Side-chain swaps in an antibody Fv designed against a UPF0033 protein

The target was a UPF0033 domain-containing protein, or possibly one domain of it, from unclassified Candidatus Rokubacteria. The site lay mainly on its strands and mixed charged side chains with small hydrophobic patches.

Target sequence: MPTVAPRKIDCVGLFCPVPILRVRDALRQMGAGQVLEMVSDDPAAPADMASFLARSGHELLATDRDGTVFRFVVRKSR

Starting Fv: VH: QVQLQQSGTELVMPGASVKMSCKASGYTFKKSYIHWVKQRPGQGLEWIGSILVLTGDISHNEKFKGKATLTVDESSSTAYMQLSSLTSEDSAVYFCSRVDIDNWRTQYWGQGTSVTVSS VL: DIVLTQSPAILSVSPGERVSFSCRASQNVELFLHWYQQRTNESPRLIIKYRSLLLSGIPSRFSGSGSGTDFTLSINSVESEDIADYYCQQDYLSFQTFGGGTKLELK

This is the structural model for those sequences.
Amino acid sequence: MPTVAPRKIDCVGLFCPVPILRVRDALRQMGAGQVLEMVSDDPAAPADMASFLARSGHELLATDRDGTVFRFVVRKSR
Amino acid sequence: QVQLQQSGTELVMPGASVKMSCKASGYTFKKSYIHWVKQRPGQGLEWIGSILVLTGDISHNEKFKGKATLTVDESSSTAYMQLSSLTSEDSAVYFCSRVDIDNWRTQYWGQGTSVTVSS
Amino acid sequence: DIVLTQSPAILSVSPGERVSFSCRASQNVELFLHWYQQRTNESPRLIIKYRSLLLSGIPSRFSGSGSGTDFTLSINSVESEDIADYYCQQDYLSFQTFGGGTKLELK
């Protein structure tokens, strides 16, 4: 019986504020210590994620970029 | 240069257990997903399970729950998979692969461990 | 479970031809669909991730496309080194499945 809560979200083609809202909503459905991956091509995504994580206290484990595509790996705090 | 070295071929009896290893070289083992994949002769790839070393989070294919146990030893940069209650269905090549969460453009695979369960 | 159905089982082509591999998912996997190459007696190699992003060292003749449930791997002009089995793989729901594979062979 699989747990259905997504730990990965595709935000390619979406723009501010939608990617951050999706990250927030996904993290709310996750347990502490669980990891979320988000992929985005919004140029604002790095700054928006940095601001969101600073306020929410969730940990950025990794970030990467390939051309216009950004990937973020976030651990939910308690 | 070898990034993942897997342990050698296993010839085992039905009902026994086997524990195989996957030793990583280089930095950032802690920031790795280690994936395990089964391939029976002449057949496709089947995911067994994964572990994110940093958090200890494990995901299993439900088919392999109870069959496969995944562990890591960070001090030796080694991932382990133990298969229990072996049958002929478990005769296969078992691969490990490593994905660095900081670099999605590369992925490393071990050479595979062949397990043959004698009849 | 998310089932990935690859078709056809075997593709036979001449060098220089364009070839396409099909992968259909039983449910929407968003962009979390990846492609692997496995040559005879070798370990698998990830060649495309996130539907369309080529990994380092993969020739530009390879490309990926698709949406949601229908995905395609293409080789613009097949070379002899491309002879291998090709698998699609999804990892959308924290567990992974592979398609059954498509064998690419030369005529």

All structures and effects on binding described here are a model's estimates, and none was measured. Binder residues carry a VH or VL prefix, while unprefixed residues belong to the target. Numbering is sequential along each chain and follows no antibody scheme. Each variant was made from the baseline, the best design up to that point.

Binding with VH N103L and VL F32I was predicted to worsen greatly. VH Asn103 had only grazed Asp64 and Arg71, whereas the VL Phe32 ring had rested against Lys8, Ile9, Asp10 and Val39. The variant could not be placed reliably on the target. Isoleucine may have covered that patch poorly, although the swaps were not tested separately.

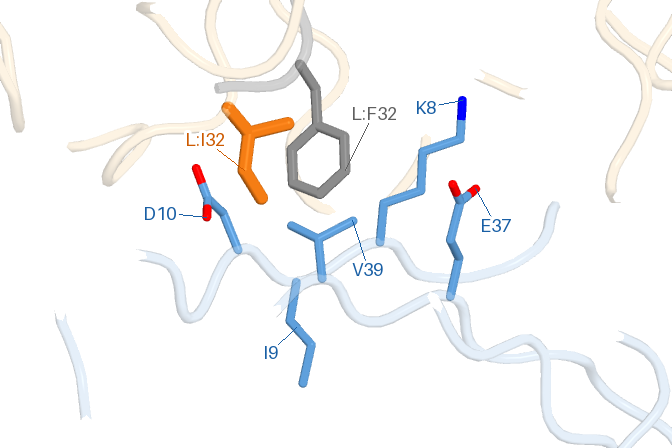
VL F32I beside Lys8, Ile9, Asp10 and Val39, with the old side chain gray, the new one orange and target residues blue. Dashes in these pictures mark polar contacts in a single prediction; a bond that most other predictions lack is treated as absent in the text.

According to the prediction, the VH T55W and VL S94D variant bound worse than the baseline. VH Thr55 had lightly touched Val35 and Arg75, and VL Ser94 had brushed Arg7. Without a dependable model of the new complex, the effects of added bulk and added charge remained unclear.

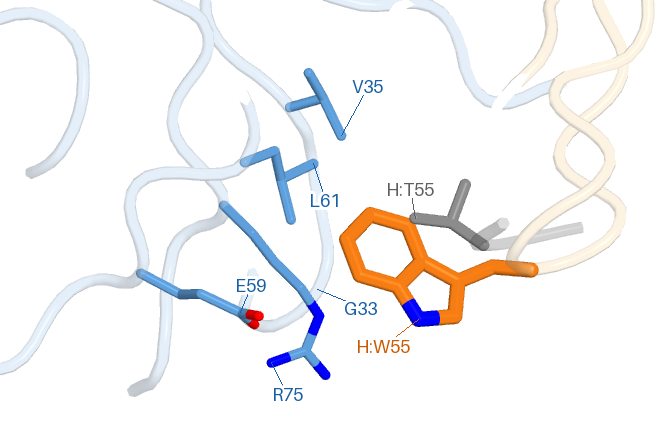
VH T55W near Val35, Leu61 and Arg75.

Under the VH Y33P variant, interaction with the target was predicted to be disfavoured. The tyrosine had made only marginal contact with Val35, and the variant's placement was uncertain. Proline restricts the backbone and may have distorted CDR-H1.

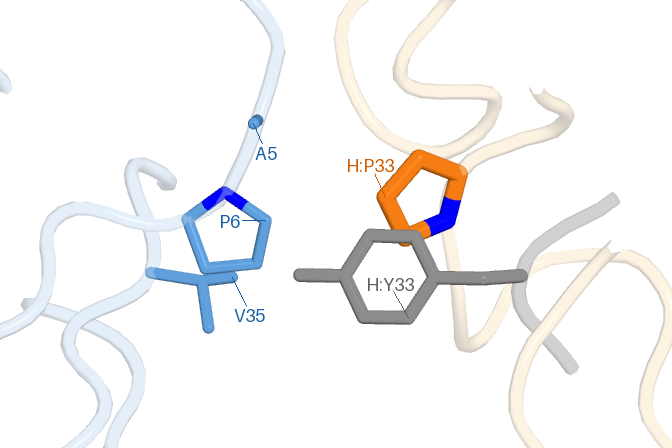
VH Y33P near Ala5, Pro6 and Val35.

Modelled binding with VH K31Q worsened. The CDR-H1 lysine had hydrogen-bonded to the Leu61 backbone. Glutamine can also donate a hydrogen bond, but its shorter reach or missing charge may have mattered; no reliable complex emerged to show which.

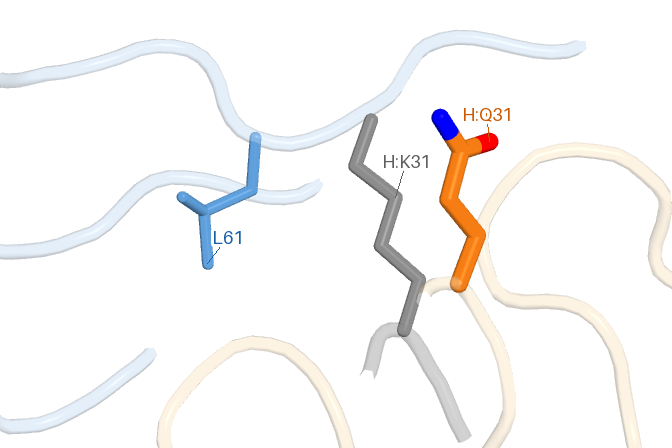
VH K31Q beside Leu61.

The VH D57H and VH I101M variant was predicted to bind far worse than the baseline. VH Asp57 had formed a salt bridge with Arg7, while VH Ile101 had lain against Leu61 and Ala62 and made a backbone hydrogen bond to Arg71. The new contacts were unresolved. Either losing the negative charge or introducing a more flexible side chain could have been responsible.

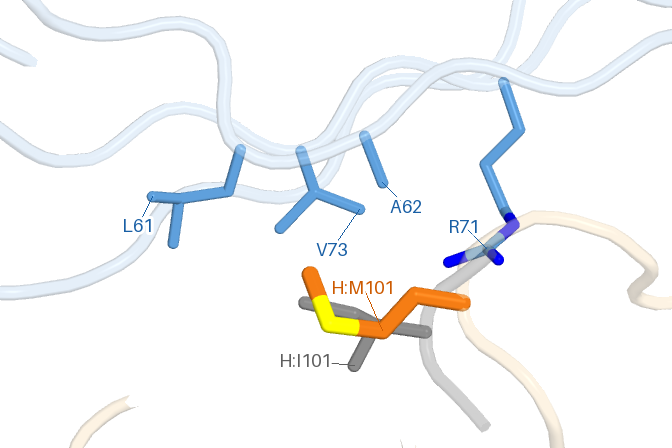
VH I101M among Leu61, Ala62, Arg71 and Val73.

Under VL F32M and VL D91H, the computed interaction was strongly disfavoured. Both original residues had contacted Lys8, with VL Asp91 supplying a salt bridge and a backbone hydrogen bond. The variant had no trustworthy placement, plausibly because this strand lost its aromatic cover and its acidic partner together.

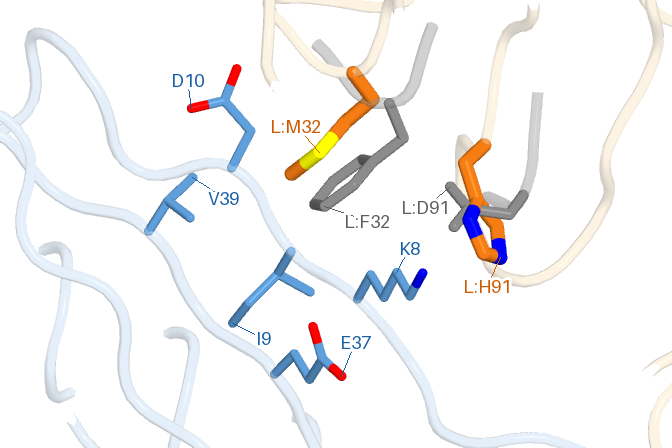
VL F32M and VL D91H beside Lys8, Ile9, Asp10 and Val39.

Binding with VH I101L and VH R105K was predicted to improve, and both CDR-H3 swaps entered the baseline. VH Leu101 kept the backbone hydrogen bond to Arg71, though not the packing against Leu61 and Ala62. Where VH Arg105 had skimmed Asp64, Arg65 and Asp66, lysine settled against Asp66, and neighbouring VH Trp104 gained contact with Arg65. The loop may have fitted this largely acidic stretch better, but neither swap could be credited alone.

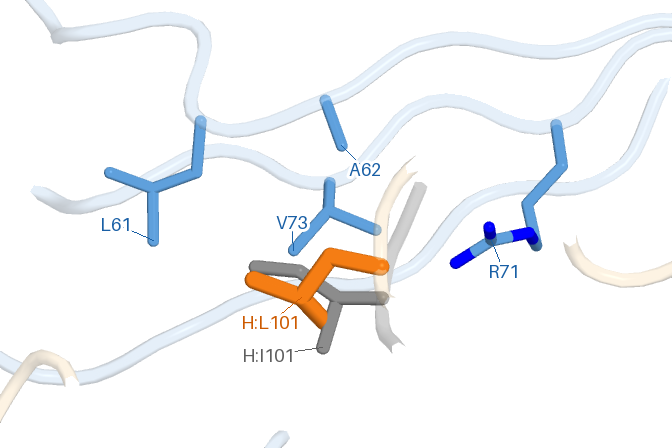
VH I101L among Leu61, Ala62, Arg71 and Val73.

According to the prediction, the VH D100G variant bound about as well as the baseline, and it was not kept. Both aspartate and glycine only grazed Arg71. A salt bridge appeared elsewhere, between VL Glu30 and Arg22, without evident net benefit.

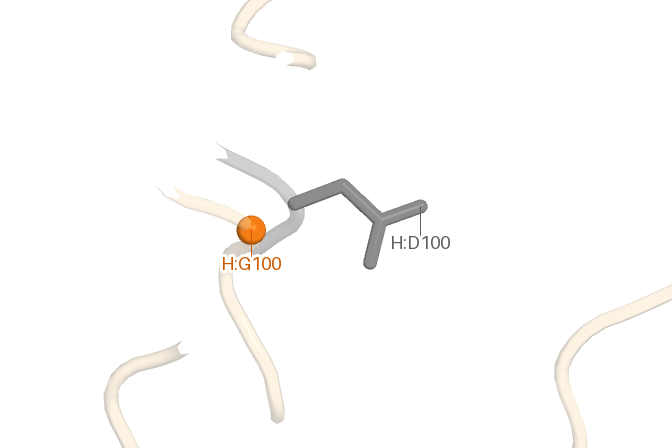
VH D100G, with no target residue close enough to be drawn.

Under VH L52R and VL L93F, interaction was expected to be strongly disfavoured. VH Leu52 had lightly touched Val35, and VL Leu93 had brushed Ala5 and Pro6. Arginine may have been ill suited to a nonpolar neighbour, or phenylalanine too large, but the new complex was too uncertain to tell.

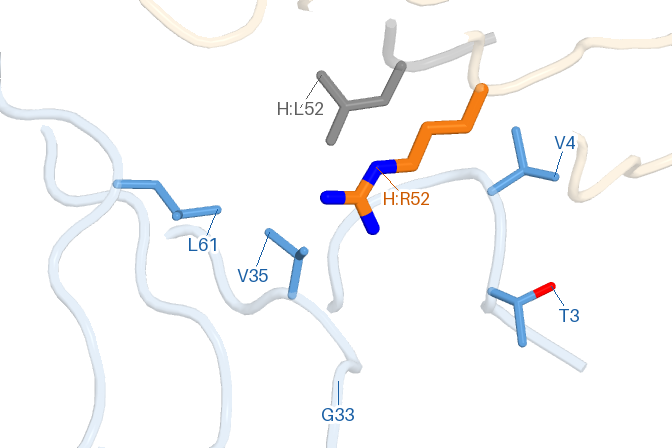
VH L52R near Val4, Val35 and Leu61.

Predicted binding with VH W104F and VL E30G improved greatly, and both swaps were carried forward. VH Phe104 retained the backbone hydrogen bond to Asp64 and the packing against Asp64, Arg65, Asp66 and Arg71, giving up tryptophan's side-chain hydrogen bond to Asp64 and its contact with Val69. In CDR-L1, VL Glu30 had hydrogen-bonded to the Asp10 backbone but also held a negative charge near that acidic residue; glycine scarcely reached it. Relief of repulsion was a plausible explanation, although the smaller ring may also have contributed.

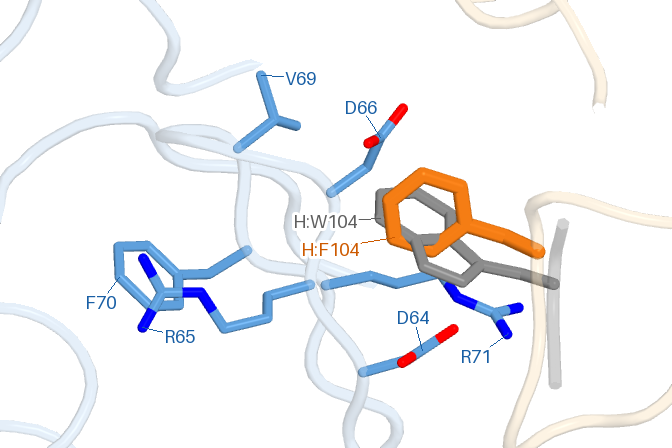
VH W104F against Asp64, Arg65, Asp66, Val69 and Arg71.

The VL S94T variant was predicted to bind much like the baseline, which was retained. The CDR-L3 serine had grazed Ala5, while threonine leaned against Arg7, a contact that apparently added little.

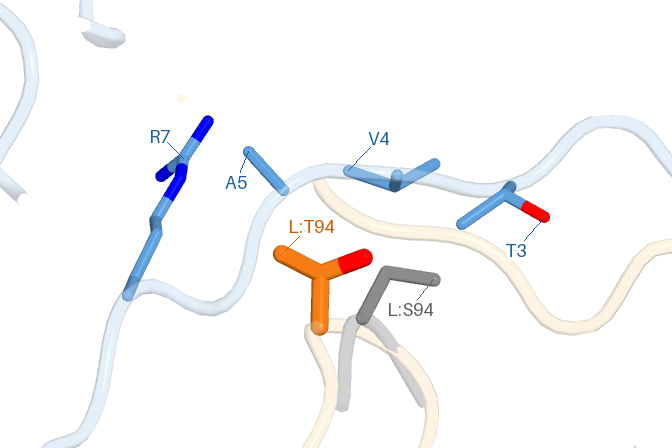
VL S94T near Thr3, Ala5 and Arg7.

Under VH Y33F, the modelled interaction was disfavoured. Removing the hydroxyl turned a glancing contact with Pro6 into closer packing, so the contacts did not explain the decline.

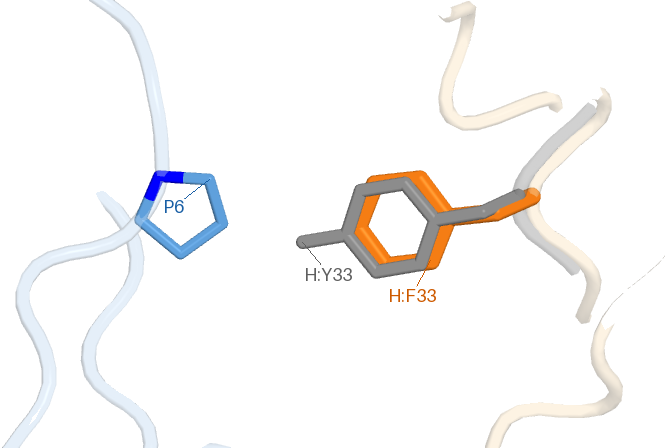
VH Y33F beside Pro6.

Binding with VH F104I and VL Y92D was predicted to worsen sharply. VH Phe104 had covered Asp64 through Asp66 and Arg71, and VL Tyr92 had rested on Lys8. No reliable arrangement was found for the variant. Flat rings can pack well along long charged side chains, and losing either may have been costly.

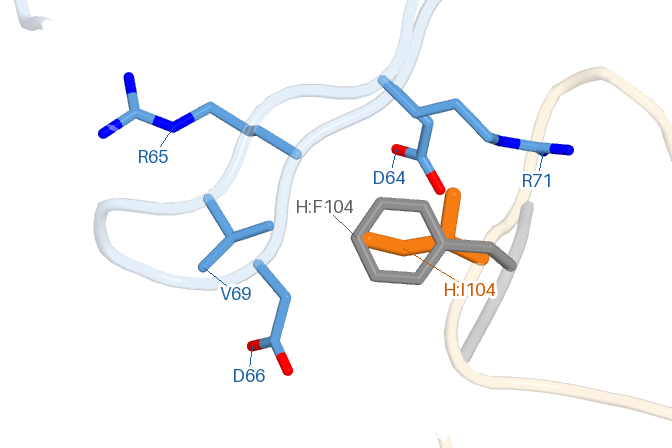
VH F104I, laid onto the earlier design's pose, near Asp64, Arg65, Asp66 and Arg71.

According to the prediction, the VH L54I variant bound better than the baseline, which it replaced. Both isomers lay against Leu61, but with isoleucine, nearby VH Leu52 also packed against Val35. Branching closer to the backbone may have seated CDR-H2 more snugly on this hydrophobic patch.

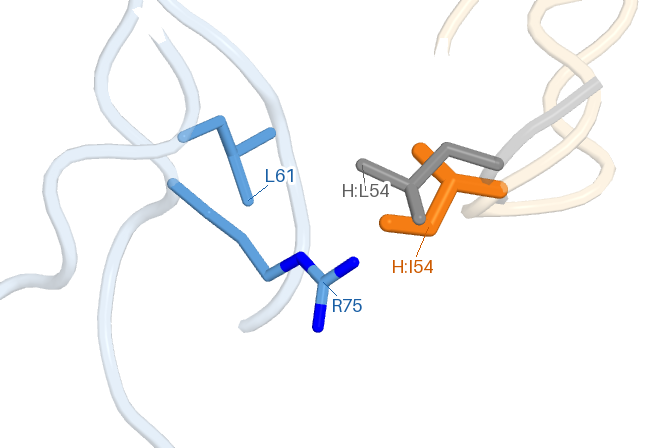
VH L54I beside Leu61 and Arg75.

Under VH K105V and VL S94G, interaction was predicted to be strongly disfavoured. Valine still met Asp66 but lacked lysine's complementary charge. Glycine brushed Ala5 and Pro6, where serine had made no consistent contact. VH Leu52 and VH Ile54 also lost their packing against Val35 and Leu61, suggesting a wider shift that could not be assigned to either swap.

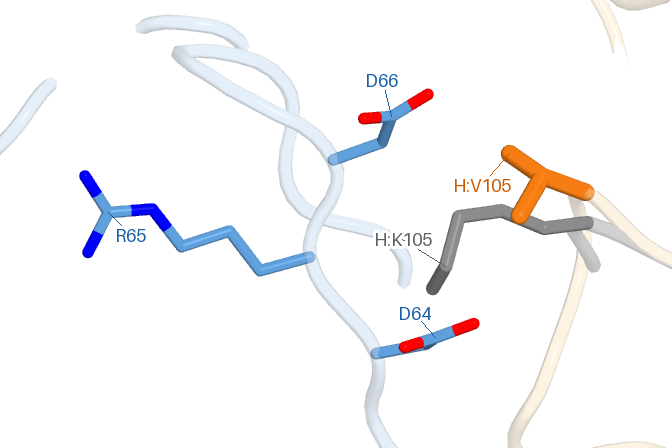
VH K105V beside Asp64, Arg65 and Asp66.

Computed binding with VH D102E and VL Y92F worsened. Light contacts became closer ones, with VH Glu102 against Ala62 and VL Phe92 against Lys8, and VH Tyr33 gained packing with Pro6. These additions left the poorer result unexplained.

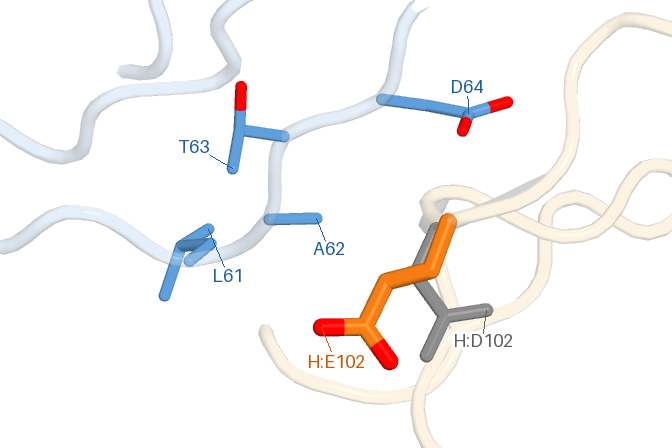
VH D102E along Leu61, Ala62, Thr63 and Asp64.

The VL L53R variant was predicted to bind far worse than the baseline. Arginine kept the CDR-L2 leucine's contact with Val69 and added a hydrogen bond to the Asp66 backbone, while VH Leu101 gained packing against Ala62. The contacts alone did not account for the loss, though partly burying a charge beside Val69 may have outweighed them.

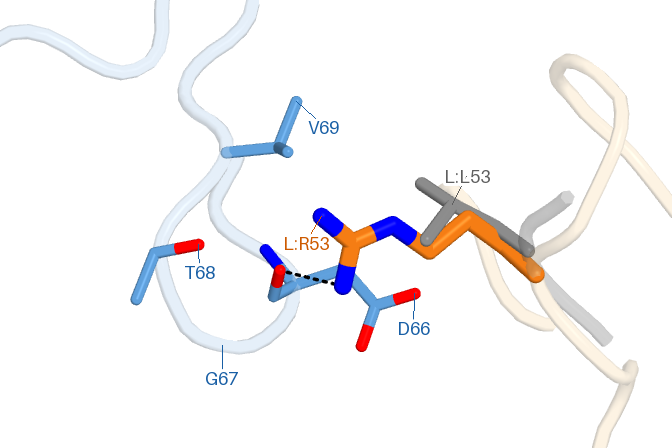
VL L53R near Asp66, Gly67, Thr68 and Val69.

Under VL S94T, now made in the baseline carrying VH Ile54, the predicted interaction was essentially unaffected. Serine had no consistent partner, and threonine only skimmed Thr3 and Ala5. The swap was not kept.

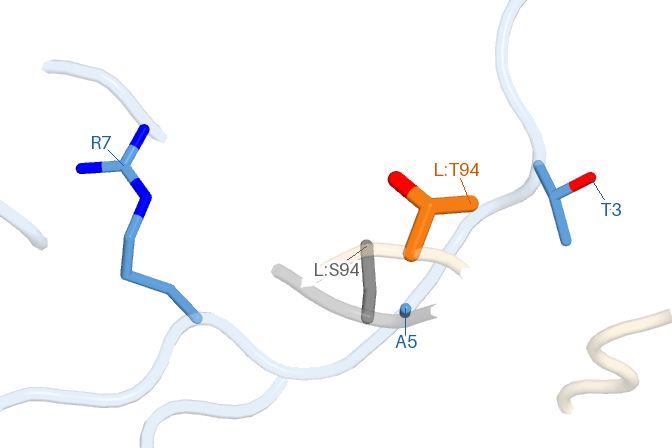
VL S94T near Thr3, Ala5 and Arg7.

The best design overall carried VH L54I, VH I101L, VH W104F, VH R105K and VL E30G. It was predicted to bind far better than the starting Fv, and its interface was modelled with confidence.

Final Fv: VH: QVQLQQSGTELVMPGASVKMSCKASGYTFKKSYIHWVKQRPGQGLEWIGSILVITGDISHNEKFKGKATLTVDESSSTAYMQLSSLTSEDSAVYFCSRVDLDNFKTQYWGQGTSVTVSS VL: DIVLTQSPAILSVSPGERVSFSCRASQNVGLFLHWYQQRTNESPRLIIKYRSLLLSGIPSRFSGSGSGTDFTLSINSVESEDIADYYCQQDYLSFQTFGGGTKLELK

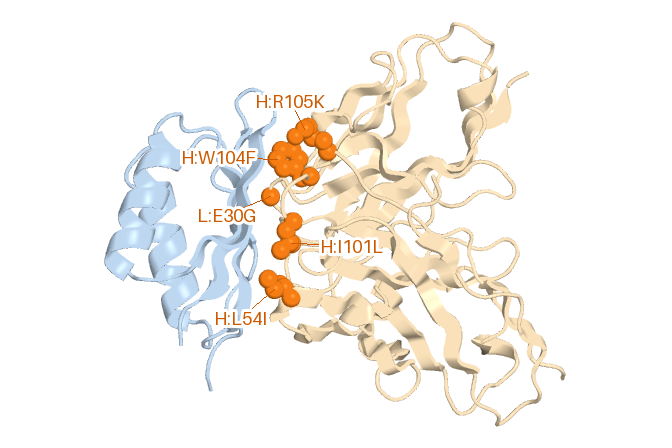
The final complex, with the target pale blue, the binder pale orange and side chains that differ from the start shown as orange spheres.

On the VH side, the predictions favoured aliphatic residues over the hydrophobic patch, with VH Leu52 on Val35 and both VH Ile54 and VH Leu101 on Leu61, whose backbone accepted a hydrogen bond from VH Lys31. Along Asp64 through Asp66, they favoured an aromatic ring at VH Phe104 and a positive charge at VH Lys105, although both arrived in paired swaps. Backbone hydrogen bonds from VH Leu101 to Arg71 and from VH Phe104 to Asp64 further tied CDR-H3 to the target.

On the VL side, the favoured design covered Lys8 through Asp10, Val12 and Val39 with nonpolar VL Leu31 and aromatic VL Phe32, paired acidic VL Asp91 with Lys8, and placed small, uncharged VL Gly30 beside Asp10. VL Tyr50 hydrogen-bonded to Glu37 and Arg71, and VL Leu53 gave Val69 a hydrophobic partner. The predictions argued against arginine at VL position 53 and against the replacements tried for VH Lys31 and VH Tyr33. Less directly, paired swaps argued against placing an acid beside Asp10, removing complementary charges or stripping rings from the interface. Extra contacts alone did not ensure better predicted binding.